The target was a DUF5348 domain-containing protein from Acetobacterium, and the sequence used may represent just one domain of it. Its binding site lay across strands rich in hydrophobic residues, taking in a polar loop and the edge of a helix.

Target sequence: MKKGTLLVSGNKTYQIVGLNGRDLVLVETSGNYDQVLIYGPQELWLLIEENRFELVVEGKKKSSGKK

The binder was a nanobody (VHH) of 126 residues. Positions are numbered sequentially along each chain, not by an antibody scheme.

Starting binder sequence: QVQLQESGGGLVQAGGSLTLSCAVSGLISRLYLMGWFRQAPGKEREFVAAIFTRGGSTYYTDSVKGRFTISRDNAKNTVFLQMNSLKPEDTAVYYCAALERRGGSRVFSKDTADYWGQGTQVTVSS

Modelled complex:
């Protein structure tokens, strides 16, 4: 995962806007945002596997597949 | 075990500049992220800017980008907010806030910051 990656959680879209050491820094993509989210890469990947975040894949619809 | 004290607030005319300071004392080595929130009368406290204690990367809410700059001194004991091109809508009590370094994920927000200062009033007159 890299700077610029988009993730959805609930009705909000977040973006990885930078790094601090190994940690990923995420903010909501709306103009003003009210929080800064900080995740280790493994922690964020686990949240994606648990469907707490969903990676936005450009130009693709969600398939009926399972993980 | 961490104390934050803001200073530098005051009355300034629109278009003017002001620098806020946040003196940090106590167990400062535990801090991971520091920043500023503000609260205008009748509104919820809102995020303004943040700076990481290591690496020094900075983040700003969109309404202040290009006008405000957050920074730290070399000793890491003071955080500054340089406010330029001030507008009446910047009028608020400005709060310094900090987040401790802990394992796992962290959120820096009005509801999750570990430490708060008492606030300093900034009033921007038209």
């Amino acid at each position: 995962m890299k700077k610029g990656t988009l993730l959805v959680s609930g009705n909000k879209t977040y973006q990885i806007v930078g790094l601090n050491g190994r940690d990923l820094v995420l903010v909501e993509t709306s103009g003003n945002y009210d929080q800064v989210l900080i995740y280790g890469p493994q922690e964020l990947w686990l949240l994606i596997e648990e469907n707490r975040f969903e990676l936005v894949v450009e130009g693709k619809k969600k398939s009926s597949g399972k993980k | 075990q961490v104390q934050l004290q803001e200073s530098g607030g005051g009355l300034v005319q629109a278009g003017g500049s002001l620098t806020l300071s946040c003196a940090v004392s106590g167990l400062i080595s535990r801090l991971y992220l520091m920043g500023w929130f503000r609260q205008a009368p009748g509104k919820e406290r809102e995020f303004v800017a943040a700076i990481f204690t290591r690496g020094g990367s900075t983040y700003y809410t969109d309404s202040v980008k290009g006008r405000f700059t957050i920074s730290r001194d070399n000793a890491k004991n003071t955080v500054f907010l340089q406010m330029n091109s001030l507008k009446p809508e910047d009028t608020a009590v400005y709060y310094c806030a900090a987040l401790e370094r802990r394992g796992g994920s962290r959120v820096f927000s009005k509801d999750t910051a570990d430490y708060w200062g008492q606030g300093t009033q900034v009033t921007v007159s038209s």

All structures and all gains or losses in binding were computed, and none was checked by experiment.

In the starting model, the binder's CDR1 and CDR2 faced target strand residues V17, N20, D23, V25 and I38. CDR3 ran alongside target Q35 to Y39 and reached E43 in the helix, while the framework met the target's G31 to D34 loop. Each round applied one or more replacements to the current lead, the best design up to that point.

In round 1, L33M in the binder was predicted to produce tighter binding than the starting design. In CDR1, leucine had only grazed target I38, whereas methionine rested against both V36 and I38. Its longer, flexible side chain probably reached further across this hydrophobic patch. The variant became the current lead.

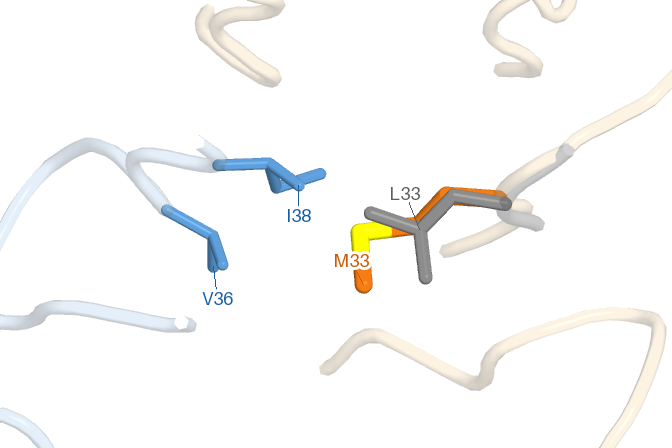
Binder replacement L33M beside target V36 and I38, with the old side chain in gray, the new one in orange and target residues in blue. In every panel, a dashed line is a polar contact in that particular model; the text counts only contacts that most of the models share.

In round 2, the binder with Y59E was expected to bind far less avidly than the current lead. The CDR2 tyrosine had lain against target V17 and V25, and with glutamate the complex could not be modelled reliably. A charged carboxylate is a poor partner for valines, and losing the ring probably left them uncovered. Y59 stayed.

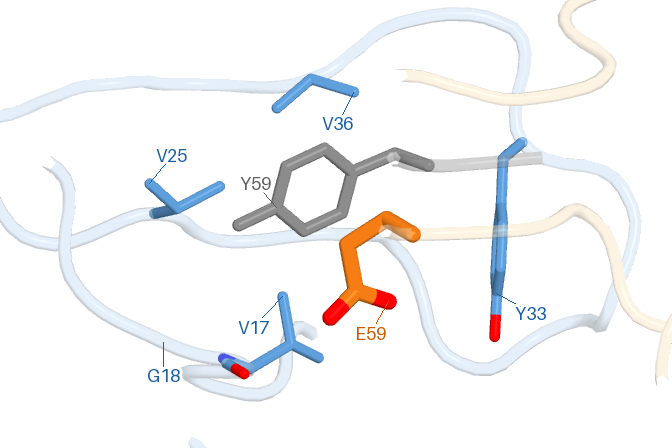
Binder Y59E with target V17, V25, Y33 and V36.

Round 3 concerned F108M, which was predicted to hurt binding badly. F108, in CDR3, had made a main-chain hydrogen bond with the backbone of target V36, and the variant had no dependable placement on the target. Methionine can form the same bond, so that contact does not explain the loss. The ring may have helped hold CDR3 in shape, and it was retained.

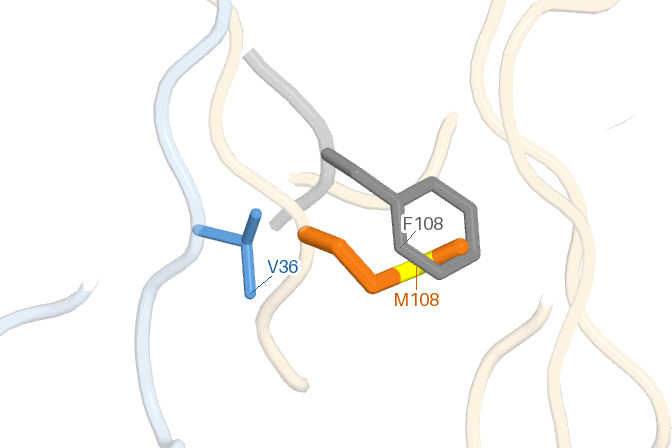
Binder F108M next to target V36.

In round 4, the Y59I variant, set against the current lead, was a much weaker binder by prediction. Tyrosine's contact with target V17 and V25 gave way to an uncertain binding arrangement. Isoleucine is hydrophobic but shorter and branched, which suggested that the site needed the reach or flat face of the ring as well. The replacement was dropped.

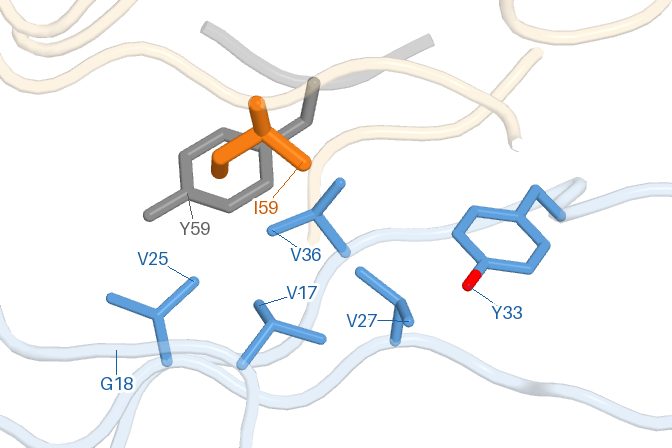
Binder Y59I among target V17, V25, V27, Y33 and V36.

Computationally, the round 5 binder carrying S57P and G104N bound very unfavorably compared with the current lead. S57 in CDR2 had been at the fringe of target L19, and G104 in CDR3 at the fringe of target E43. No trustworthy complex emerged for the variant. Adding a proline and removing a glycine both restrict the backbone, so either loop might have been distorted, but the effects could not be separated. Neither replacement was kept.

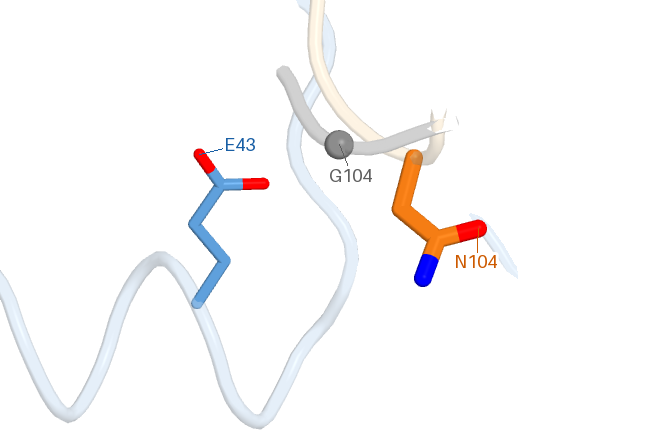
Binder G104N near target E43.

In round 6, Y59L with G104H produced far looser predicted binding than the current lead. Leucine touched target V36 in place of V17 and V25, and histidine found no lasting partner where glycine had brushed target E43. Elsewhere, binder M33 lost target I38, binder F47 lost target D34, and binder Y60 lost its backbone hydrogen bond to target Y33. These scattered losses suggested that the whole binder had shifted, though neither replacement could be blamed alone. Both were discarded.

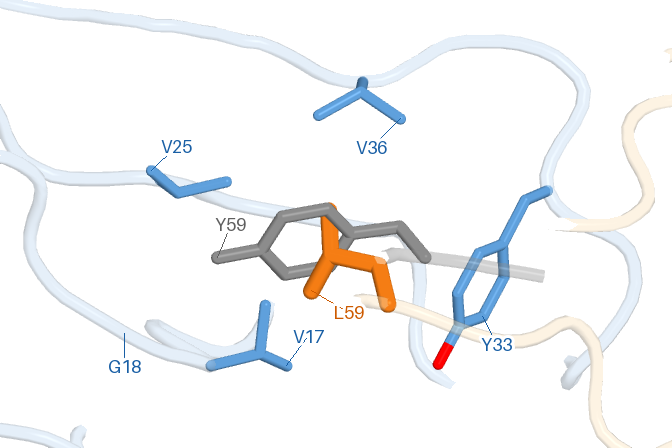
Binder Y59L with target V17, V25, Y33 and V36.

In round 7, the binder with F108L was expected to bind much less avidly than the current lead. Where phenylalanine had paired its backbone with target V36, leucine left the docking unresolved. As with methionine, the contacts offered no explanation, but hydrophobic character alone seemed insufficient here. F108 remained.

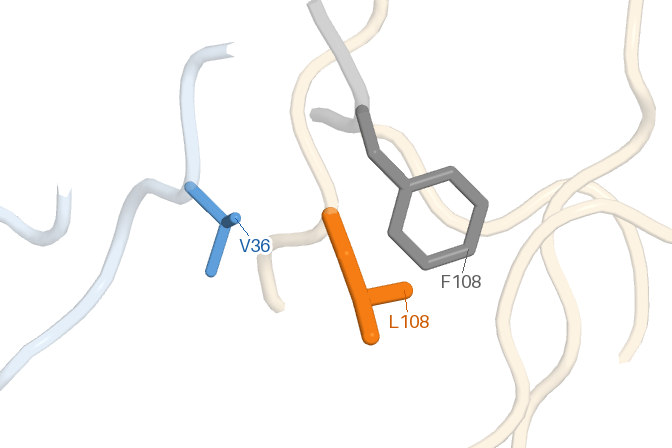
Binder F108L next to target V36.

Round 8 took up F52H, which was computed to damage binding severely. The CDR2 phenylalanine had sat against target N20, V25 and I38, and the histidine variant could not be placed with certainty. Histidine's ring is smaller and more polar, so it probably covered the valine and isoleucine poorly. The current lead was unchanged.

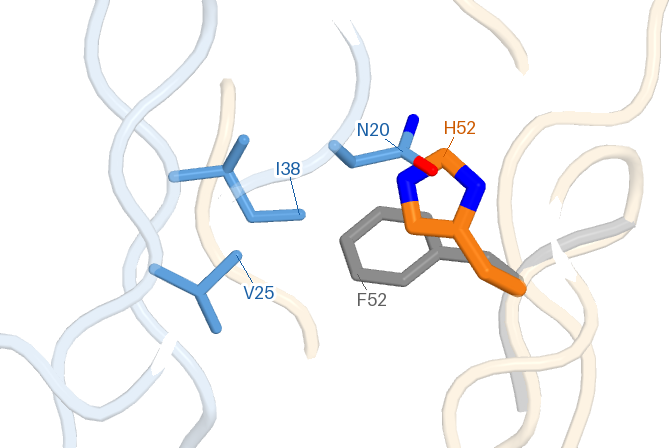
Binder F52H, laid onto the earlier design's pose, with target N20, V25 and I38.

In round 9, the Y59D variant was modelled as a far weaker binder than the current lead. No reliable interface replaced the one in which tyrosine covered target V17 and V25. Short, charged aspartate presumably lacked both the reach and the nonpolar surface for that job, and it was not adopted.

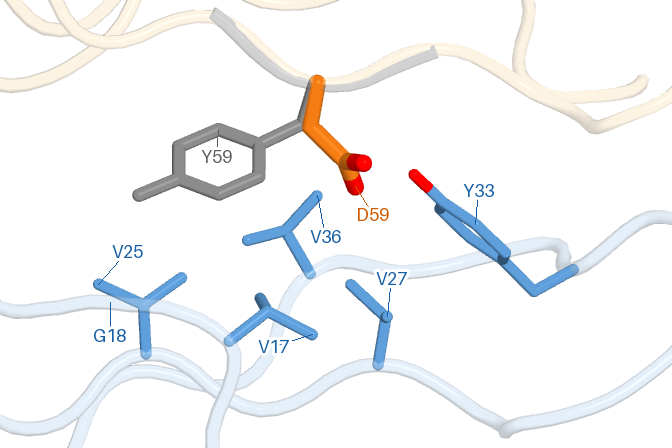
Binder Y59D, superimposed on the earlier design's pose, with target V17, V25, V27, Y33 and V36.

Computationally, the round 10 binder carrying Y32K bound favorably compared with the current lead. The CDR1 tyrosine had hydrogen-bonded to target N20 and D23 and leaned on I38. Lysine gave up the N20 bond but formed a salt bridge with D23 while staying against I38, and binder R54 gained a backbone hydrogen bond to target N20. A positive tip on a long hydrocarbon stem plausibly suited an acid lying beside a hydrophobic residue. This variant, with L33M and Y32K, became the current lead.

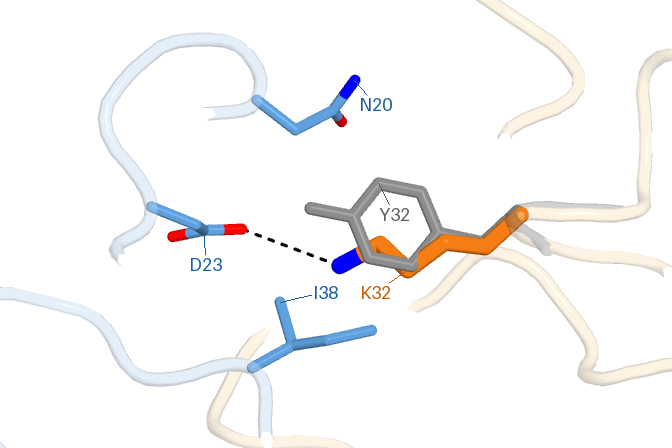
Binder Y32K with target N20, D23 and I38.

In round 11, F52L was predicted to produce far looser binding than the current lead. Phenylalanine had spanned target N20, V25 and I38, but leucine yielded no convincing bound structure. Together with the histidine result, this suggested a need for a ring that was both large and nonpolar. F52 was kept.

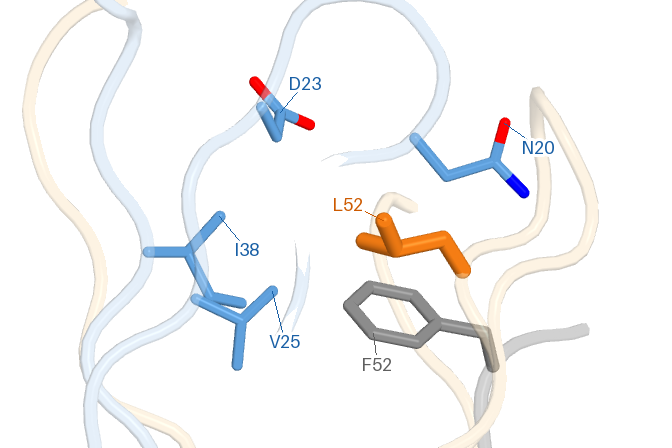
Binder F52L with target N20, D23, V25 and I38.

In round 12, the binder with S57D and S105G was expected to bind more avidly than the current lead. Aspartate at 57, like serine, made only glancing contact with target L19. In CDR3, S105 had touched target Y39 and hydrogen-bonded to target E43 through both side chain and backbone, and glycine kept only the backbone bond. The contacts therefore did not explain the gain. Glycine may have let the loop settle more comfortably, but neither replacement was tested alone. Both were carried into the current lead.

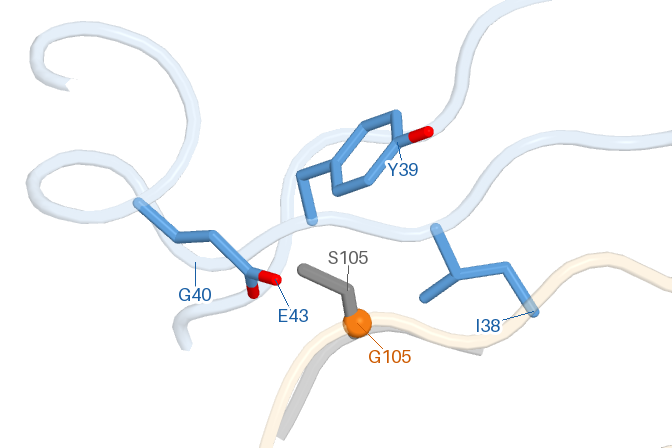
Binder S105G beside target I38, Y39, G40 and E43.

Round 13 paired Y59L with S109R, a combination predicted to hurt binding greatly. Leucine again traded target V17 and V25 for V36. In CDR3, arginine kept serine's contact with target Q35 and added a hydrogen bond to it. Earlier results made the missing tyrosine the likelier cause, though the effect of S109R itself remained unknown. The pair was set aside.

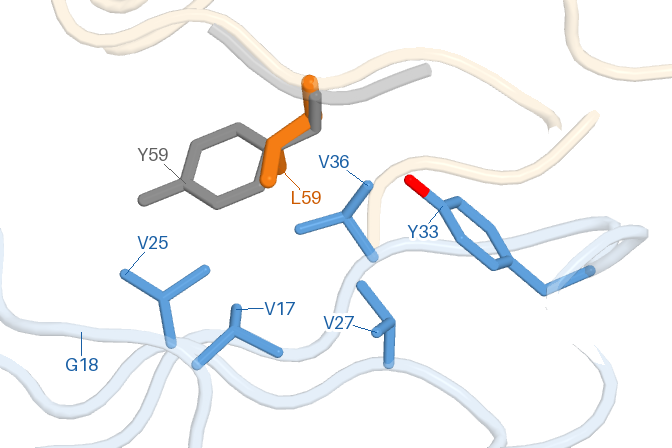
Binder Y59L among target V17, V25, V27, Y33 and V36.

In round 14, the G105T variant was a weaker predicted binder than the current lead. Threonine kept glycine's backbone bond to target E43 and restored the serine-like contacts, touching target Y39 and bonding to E43 through its side chain. Binder R106 also came to rest on target I38. Since added contacts brought no benefit, the loop may have favored glycine's backbone freedom, a reading that also fitted round 12. G105 stayed.

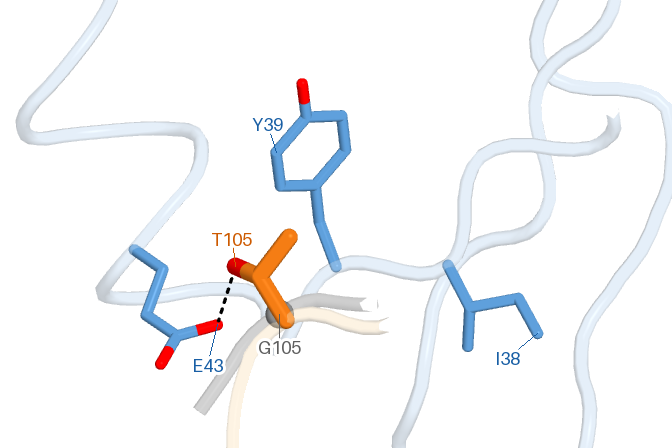
Binder G105T beside target I38, Y39 and E43.

Computationally, the round 15 binder carrying Y59H and F108M bound far less favorably than the current lead. Y59 had covered target V17 and V25, and F108 had bonded to the backbone of target V36, but the variant's position on the target was indeterminate. F108M had already caused a large predicted loss by itself, so little could be learned about histidine at 59. Neither was retained.

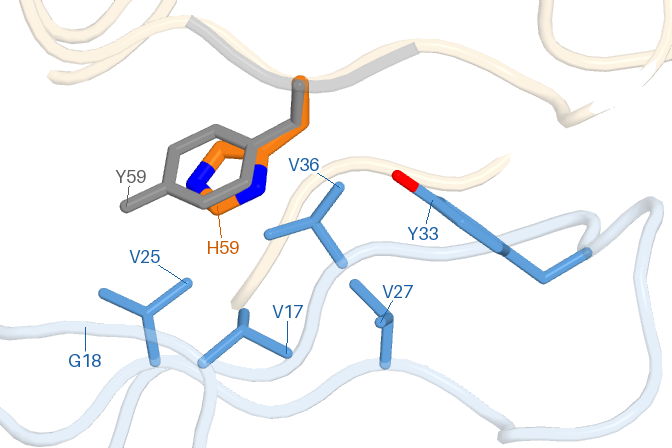
Binder Y59H, laid onto the earlier design's pose, with target V17, V25, V27, Y33 and V36.

In round 16, R54K produced predicted binding roughly equivalent to that of the current lead. Arginine and lysine at this CDR2 position made the same backbone hydrogen bond to target N20. The replacement conserved the charge and the contact used the main chain, which probably explained the tolerance. R54 was left in place.

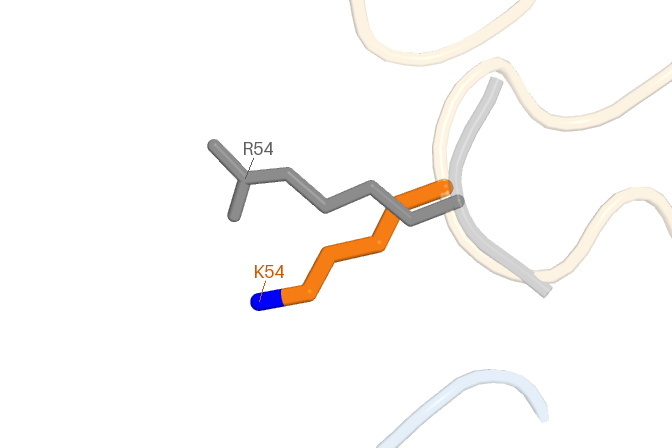
Binder R54K, with no target residue close enough to be drawn.

The best design overall was the round 12 variant, carrying Y32K, L33M, S57D and S105G. It was predicted to bind far better than the starting design, and its interface was modelled with confidence.

Final binder sequence: QVQLQESGGGLVQAGGSLTLSCAVSGLISRLKMMGWFRQAPGKEREFVAAIFTRGGDTYYTDSVKGRFTISRDNAKNTVFLQMNSLKPEDTAVYYCAALERRGGGRVFSKDTADYWGQGTQVTVSS

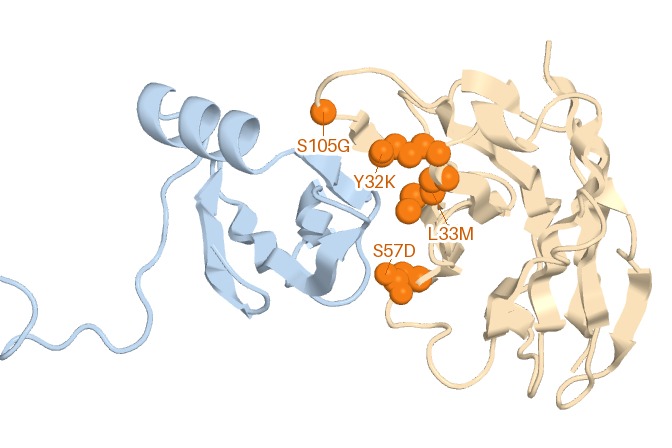
The whole final complex, with the target in pale blue, the binder in pale orange and side chains that differ from the start as orange spheres.

For this target, the predictions favored large aromatic side chains on the hydrophobic strands, with binder F52 over target V25 and I38 and binder Y59 over target V17 and V25. In CDR1 they favored methionine at 33 to reach target V36 and I38, and lysine at 32 to pair with target D23. In CDR3 they favored phenylalanine at 108, whose backbone joined that of R106 in binding along target V36 to I38, and glycine over threonine at 105 near target E43. Aspartate at 57 was supported only in company with G105, while position 54 accepted arginine or lysine. Binder framework residues F47 and Y60 to S63 held the target's G31 to D34 loop but were never varied.

The main thing the predictions advised against was replacing the rings at 52, 59 or 108, even with aliphatic hydrophobic residues. Proline at 57 and side chains at 104 were suspect too, although they appeared only in combinations. Extra contacts, as with threonine at 105, did not by themselves mean better predicted binding.